The starting design was an antibody Fv set against a largely helical surface of a helix-turn-helix transcriptional regulator from Erysipelothrix, possibly a single domain of that protein. All structures and effects on binding were computed, not measured.

Target sequence: MELKPLLSVVSDYVNDEIDRNNYTQRQFAKISGISQSTLVKIVSHDEKAGINSRSIDTLLKNTNTSLTELFEKYGEYK

Starting design: VH: QVQLQQSDAELVKPGASVKISCKASGYDLTYYYVHWAKQKPEQGLEWIGYIKAHRGLIKYNEKFKGKATLTADKSSSTAYMQLNSLTSEDSAVYFCKRGSVDHWGQGTTLTVSS VL: DIQMTQSPASLSVSVGETVTITCRASENIKTPLAWYQQKQGKSPQLLVYAYKYLADGVPSRFSGSGSGTQYSLKINSLQSEDFGSYYCQHNYDDQWTFGGGTRLEIK

Computed backbone of the complex, before any changes:
């Protein structure tokens, strides 16, 4: 079993959360505690954008989830 | 201005089927979760299901499996809900809603009359 | 499936009063509870997202709170335009469930 890169997993999660909860990117930036510019990098799947682990930690904490949960749901290639 | 336009009110006989449309202008609705809800007079909202056609994702509330069928047409950017074997219990206003923003359709009133 | 119990089902109150509407879930629902307002003959409109954040343009007299299984919408100093129906909604585990609604009527 091959797992997706962390940023792809986080991107899929964030895109799904925005979409299924009816959020704007601005609303989700507020909820997640990350800047809107960082959020744009995450949702665009830009692997060259350079997203630090502190931003990912903040996002996970503020949205009440974990890497374990994210990899269970988004971790496999489709 | 982003809007969801639903098809006009329907008056139909029991046993018939109806197909309600939900159309976006200015973008392709098939890239979004499109939810459907039912509201009977003097009653609350019931979630029917969603479709995200671009990803082939469809989910139904168990109560509506067999009653409702959700589809979408990419070329017209339109989502559809078909309701089968209509009874008076299906008389309600039906709403579509895009999942990523607070855009509700205006509602489609269905009256099933004997 | 997660059940949502909304109370009260209806309220008759006067302008200027403070109102609290409650939703209880059968299980712990995480953050994505929303509150909607619906005027008669209209589509629902978002008031509160992620249980505590006001949607754009919503007056500060509205507030949301809660944790775990219990969530509340509070309306301070009720105005005439606040009468209508209110619904909570969650989307935990990819399911949308609405509360039964609260009809807020003028007394």
């Amino acid at each position: 079993m091959e797992l997706k890169p962390l940023l792809s997993v986080v991107s899929d999660y964030v895109n799904d959360e925005i979409d299924r909860n009816n959020y704007t990117q601005r609303q989700f930036a507020k909820i997640s505690g990350i800047s809107q510019s960082t959020l744009v990098k995450i949702v665009s799947h830009d692997e060259k954008a350079g997203i630090n682990s502190r931003s990912i930690d903040t996002l996970l904490k503020n949205t009440n989830t974990s890497l374990t949960e994210l990899f269970e749901k988004y971790g496999e290639y489709k | 201005q982003v809007q969801l336009q639903q098809s006009d009110a329907e008056l139909v006989k029991p046993g018939a089927s109806v197909k309600i449309s939900c159309k976006a202008s200015g973008y392709d609705l098939t890239y979004y979760y499109v939810h459907w809800a039912k509201q009977k007079p003097e009653q609350g909202l019931e979630w029917i299901g969603y479709i995200k056609a671009h990803r082939g994702l469809i989910k139904y509330n168990e109560k509506f499996k067999g009653k409702a069928t959700l589809t979408a047409d990419k070329s017209s950017s339109t989502a559809y809900m078909q309701l089968n074997s209509l009874t008076s219990e299906d008389s309600a206003v039906y709403f579509c809603k895009r999942g990523s923003v607070d855009h509700w359709g205006q509602g489609t009133t269905l009256t099933v009359s004997s | 499936d997660i059940q949502m119990t909304q109370s009260p089902a209806s309220l008759s109150v006067s302008v200027g009063e403070t109102v609290t509407i409650t939703c209880r879930a059968s299980e712990n629902i995480k953050t994505p509870l929303a509150w909607y307002q619906q005027k008669q003959g209209k589509s629902p409109q978002l008031l509160v997202y992620a249980y505590k954040y006001l949607a754009d343009g919503v007056p500060s007299r509205f507030s949301g709170s809660g944790s775990g299984t219990q969530y509340s919408l509070k309306i301070n100093s009720l105005q005439s335009e606040d009468f209508g129906s209110y619904y909570c909604q969650h989307n935990y585990d990819d399911q949308w469930t609405f509360g039964g609604g609260t009809r807020l009527e003028i007394k």

Residues are numbered sequentially along each chain, with the antibody's labelled heavy or light. Heavy Y33 and K52 met target D19, the latter through a salt bridge. Light Y49, A50 and Y53 together covered target Y23, Q27, K30 and I31. Light K30 paired with target E69, and light N91 hydrogen-bonded to target R20 and N21.

In round 1, heavy K52R + S100L scored above the start and became the working design. The arginine preserved the salt bridge to target D19. Whereas the serine in CDR-H3 had only grazed target N22, the leucine lay against target N21 and bonded to it backbone to backbone. Heavy V101 formed a similar bond, and heavy R98 and D102 settled against target N22, suggesting a better-seated loop.

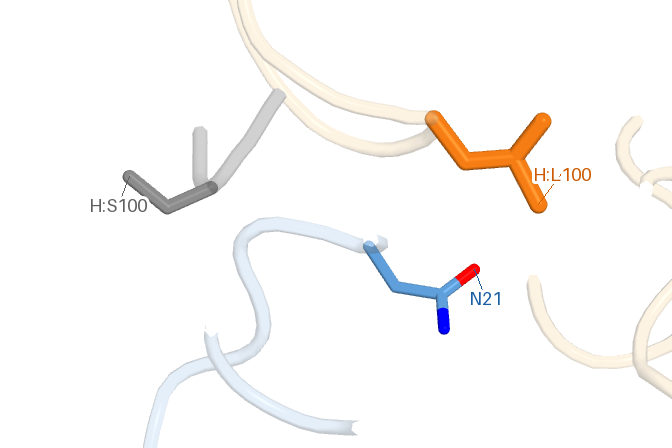
Heavy S100L beside target N21, with the old binder laid onto the new pose, the old side chain gray, the new one orange and the target blue. In every panel, a dashed line is a polar contact in that particular model; the description keeps to bonds found in a majority of the models.

Round 2 tested heavy Y33F, which was expected to reduce affinity greatly. The tyrosine had rested against target D19 and R20, and without its hydroxyl no reliable pose emerged. A polar tip may suit these charged neighbours.

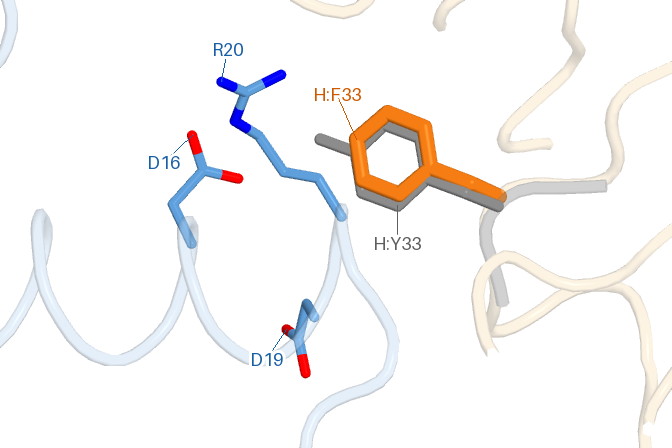
Heavy Y33F overlaid on the earlier pose, with target D16, D19 and R20.

The reversion heavy L100S scored below the working design in round 3. Serine still touched and hydrogen-bonded to target N21, but the bond between their backbones disappeared, as did the packing of heavy R98 against target N22. This implied that leucine had contributed to the earlier gain.

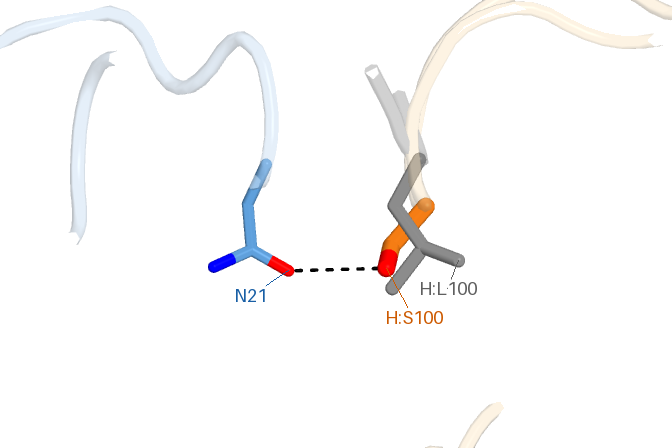
Heavy L100S beside target N21.

Heavy L100Y, in round 4, scored far below the working design. Tyrosine kept the backbone bond to target N21 and reached target Y23, while light D94 met target R20. However, light Y49 lost its own contact with target Y23, so the larger ring may have competed with the light chain for that surface.

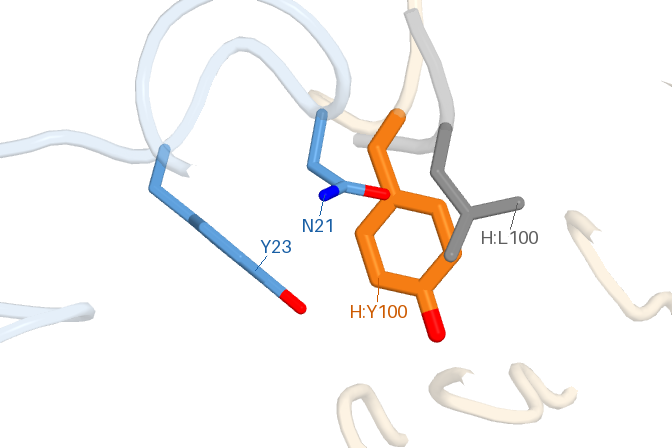
Heavy L100Y with target N21 and Y23.

Round 5 combined heavy R98L + light Y53K and was expected to reduce affinity sharply. The arginine had hydrogen-bonded to target N22, and the tyrosine had covered target K30 and I31 while bonding to the former's backbone. The variant could not be placed with confidence, and the two effects could not be separated.

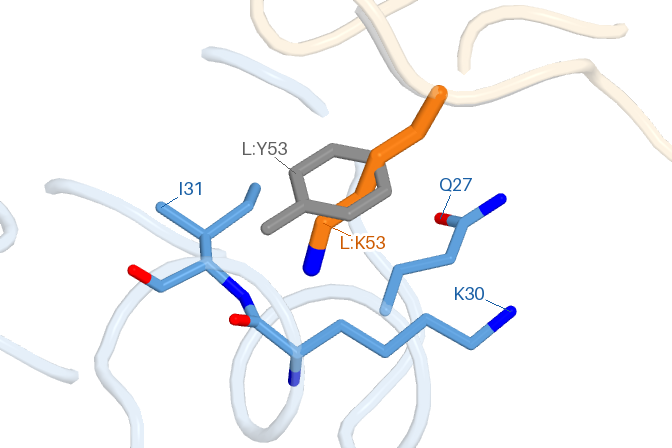
Light Y53K overlaid on the earlier pose, with target Q27, K30 and I31.

In round 6, heavy Y33Q + light Y53R scored far below the working design. Flexible polar side chains replaced the rings lying on target D19 and R20 and on target K30 and I31. No dependable pose remained, and either substitution could have been responsible.

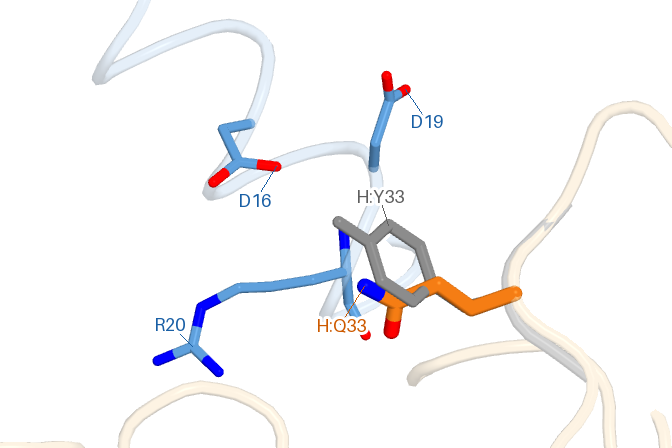
Heavy Y33Q overlaid on the earlier pose, with target D16, D19 and R20.

Heavy D102L followed in round 7 and was expected to reduce affinity markedly. The aspartate had hydrogen-bonded to target N22, which a leucine side chain cannot do. The pose became uncertain, consistent with this polar contact helping to position CDR-H3.

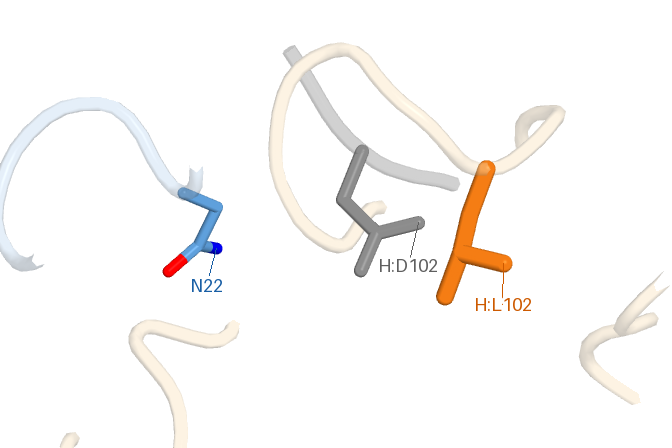
Heavy D102L beside target N22.

Round 8 introduced light Y53F, which was expected to enhance affinity and was carried forward. Phenylalanine gave up the hydrogen bond to the backbone of target K30 but stayed against target K30 and I31. A plain ring plausibly suited the nonpolar surface offered by isoleucine and the stem of lysine.

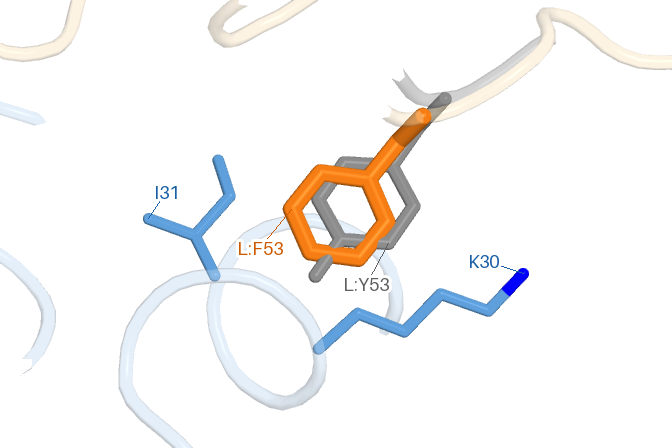
Light Y53F with target K30 and I31.

With heavy Y33P + light T31H, round 9 scored far below the updated working design. Histidine packed against target N64, which threonine had only brushed, but proline left target R20 and scarcely reached target D19. The pose shifted: new contacts appeared, including a salt bridge from light D56 to target R26, while heavy R55 lost its bridge to target D16 and CDR-H3 lost contacts with target N21 and N22. Neither substitution was tested alone.

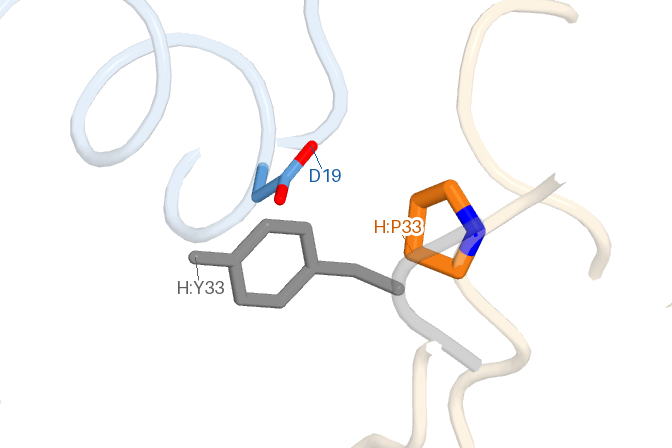
Heavy Y33P beside target D19, with the old binder laid onto the new pose.

In round 10, heavy Y33R was expected to reduce affinity substantially. Arginine retained contact with target R20 and gained a salt bridge to target D19, yet heavy R55 lost its bridges to target D16 and D19, and light K30 left target N64. The added charge may have competed for an acidic patch that was already served.

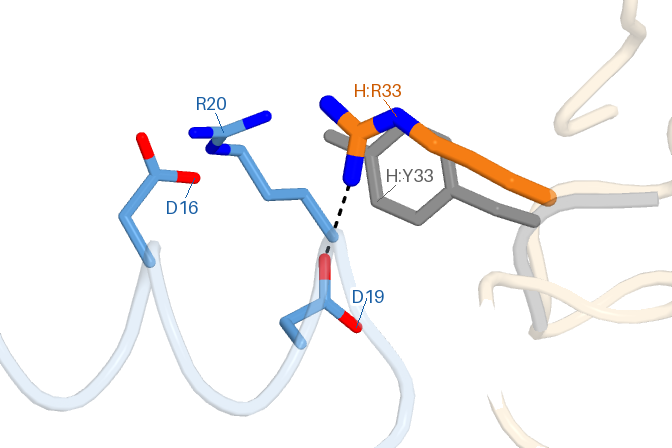
Heavy Y33R with target D16, D19 and R20.

Round 11 repeated heavy L100S, now alongside light F53, and it scored far below the working design. This time serine kept the backbone bond to target N21, while light N91 lost its bond to target R20. Backbone pairing alone therefore did not explain the preference for leucine, whose moderate bulk may have steadied the interface.

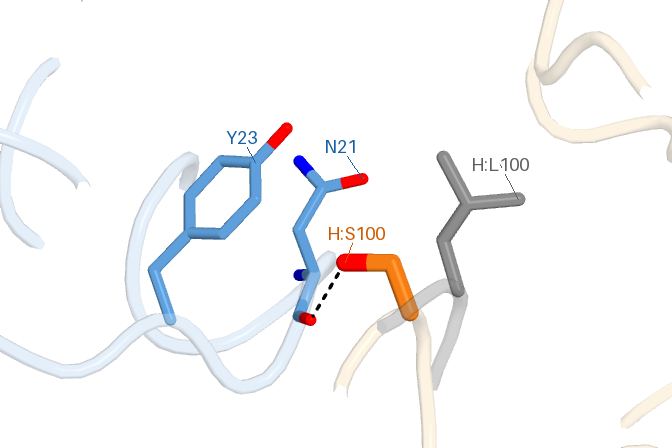
Heavy L100S with target N21 and Y23.

Heavy R52Q left predicted affinity essentially unchanged in round 12 and was not adopted. Glutamine made no lasting contact in place of the salt bridge to target D19, and heavy L100 lost its packing against target N21. The bridge appeared dispensable, perhaps because heavy R55 engaged the same aspartate.

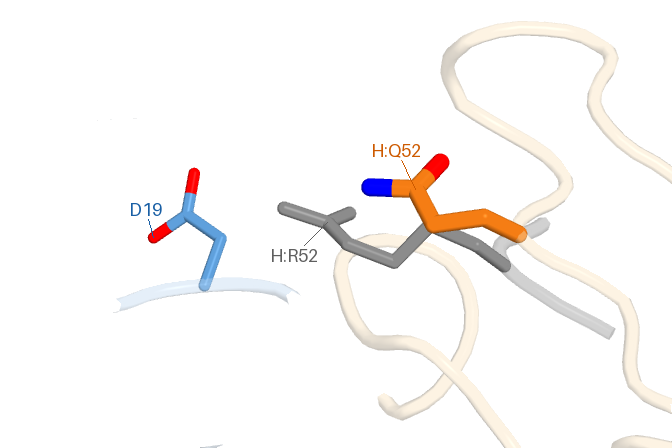
Heavy R52Q beside target D19.

The substitution in round 13, heavy G99W, scored far below the working design. Glycine had skimmed target R20, N21 and N22. Tryptophan packed against target N21 and hydrogen-bonded to it, but heavy L100 and V101 both lost their backbone bonds to that residue. Glycine's small size or flexibility probably allowed the loop to lie close.

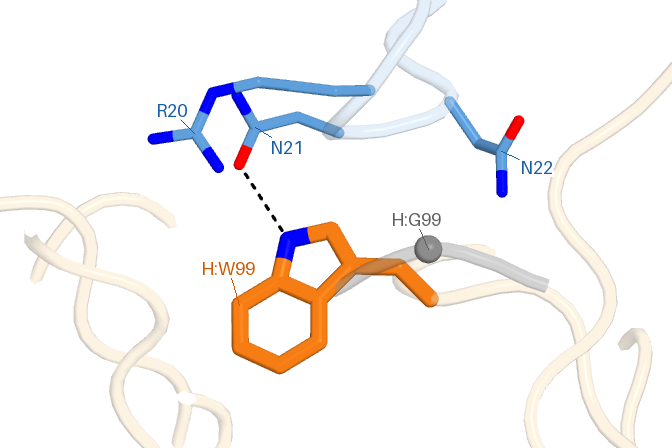
Heavy G99W with target R20, N21 and N22.

Round 14 brought light A50T, which was expected to reduce affinity. Threonine maintained alanine's contact with target I31 and added a hydrogen bond to target Y23, so the contacts did not account for the decline.

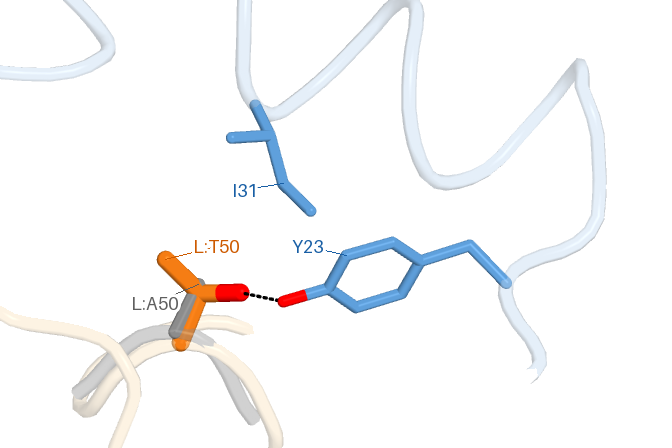
Light A50T with target Y23 and I31.

In round 15, light P32R scored above the working design and was retained. Proline had made only glancing contact with target E17, N21 and Y23. Arginine extended from CDR-L1 to hydrogen-bond with target Y13 and the backbone of target T63 and N64. Its length and donor-rich tip likely gave access to acceptors that proline could not use.

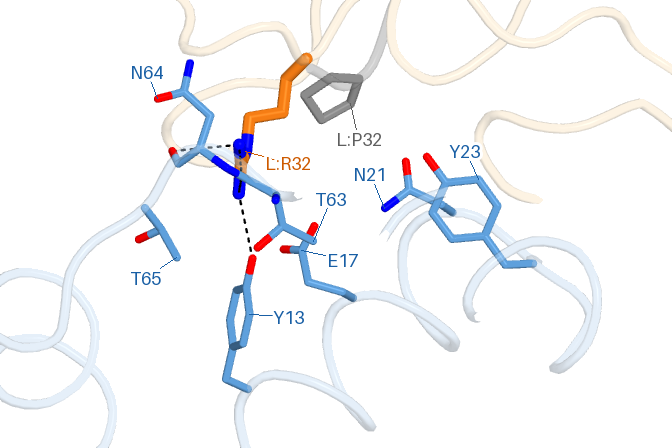
Light P32R with target Y13, E17, N21, Y23, T63, N64 and T65.

The best design thus carried heavy K52R + S100L and light P32R + Y53F, and it scored far above the start, with a confidently modelled interface.

Final design: VH: QVQLQQSDAELVKPGASVKISCKASGYDLTYYYVHWAKQKPEQGLEWIGYIRAHRGLIKYNEKFKGKATLTADKSSSTAYMQLNSLTSEDSAVYFCKRGLVDHWGQGTTLTVSS VL: DIQMTQSPASLSVSVGETVTITCRASENIKTRLAWYQQKQGKSPQLLVYAYKFLADGVPSRFSGSGSGTQYSLKINSLQSEDFGSYYCQHNYDDQWTFGGGTRLEIK

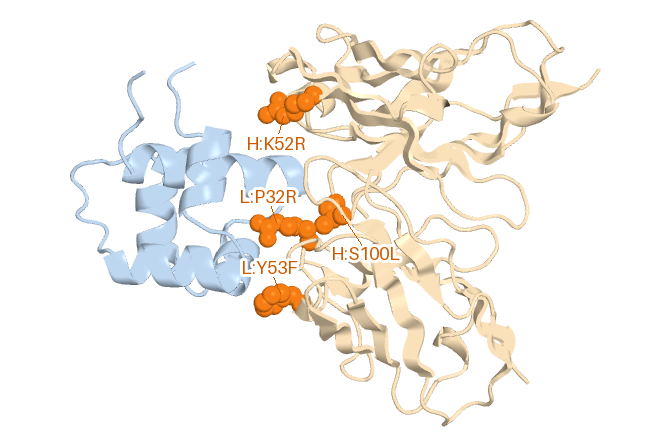
The final complex, with the target pale blue, the binder pale orange and side chains differing from the start as orange spheres.

Overall, the predictions favoured a binder whose CDR-H3 backbone paired with target N21, with glycine at heavy 99, leucine at heavy 100, and polar partners for target N22 at heavy 102 and probably heavy 98. Around target D16, D19 and R20, they favoured tyrosine at heavy 33 and undisturbed salt bridges from heavy R55, whereas charge at heavy 52 seemed optional. Target K30 and I31 were best matched by a nonpolar ring at light 53 with a small alanine at light 50, and target Y13, T63 and N64 by a long hydrogen-bond donor at light 32. The predictions argued against replacing heavy Y33, adding bulk at heavy 99, placing serine or tyrosine at heavy 100, and gaining a local contact at the expense of those its neighbours already made.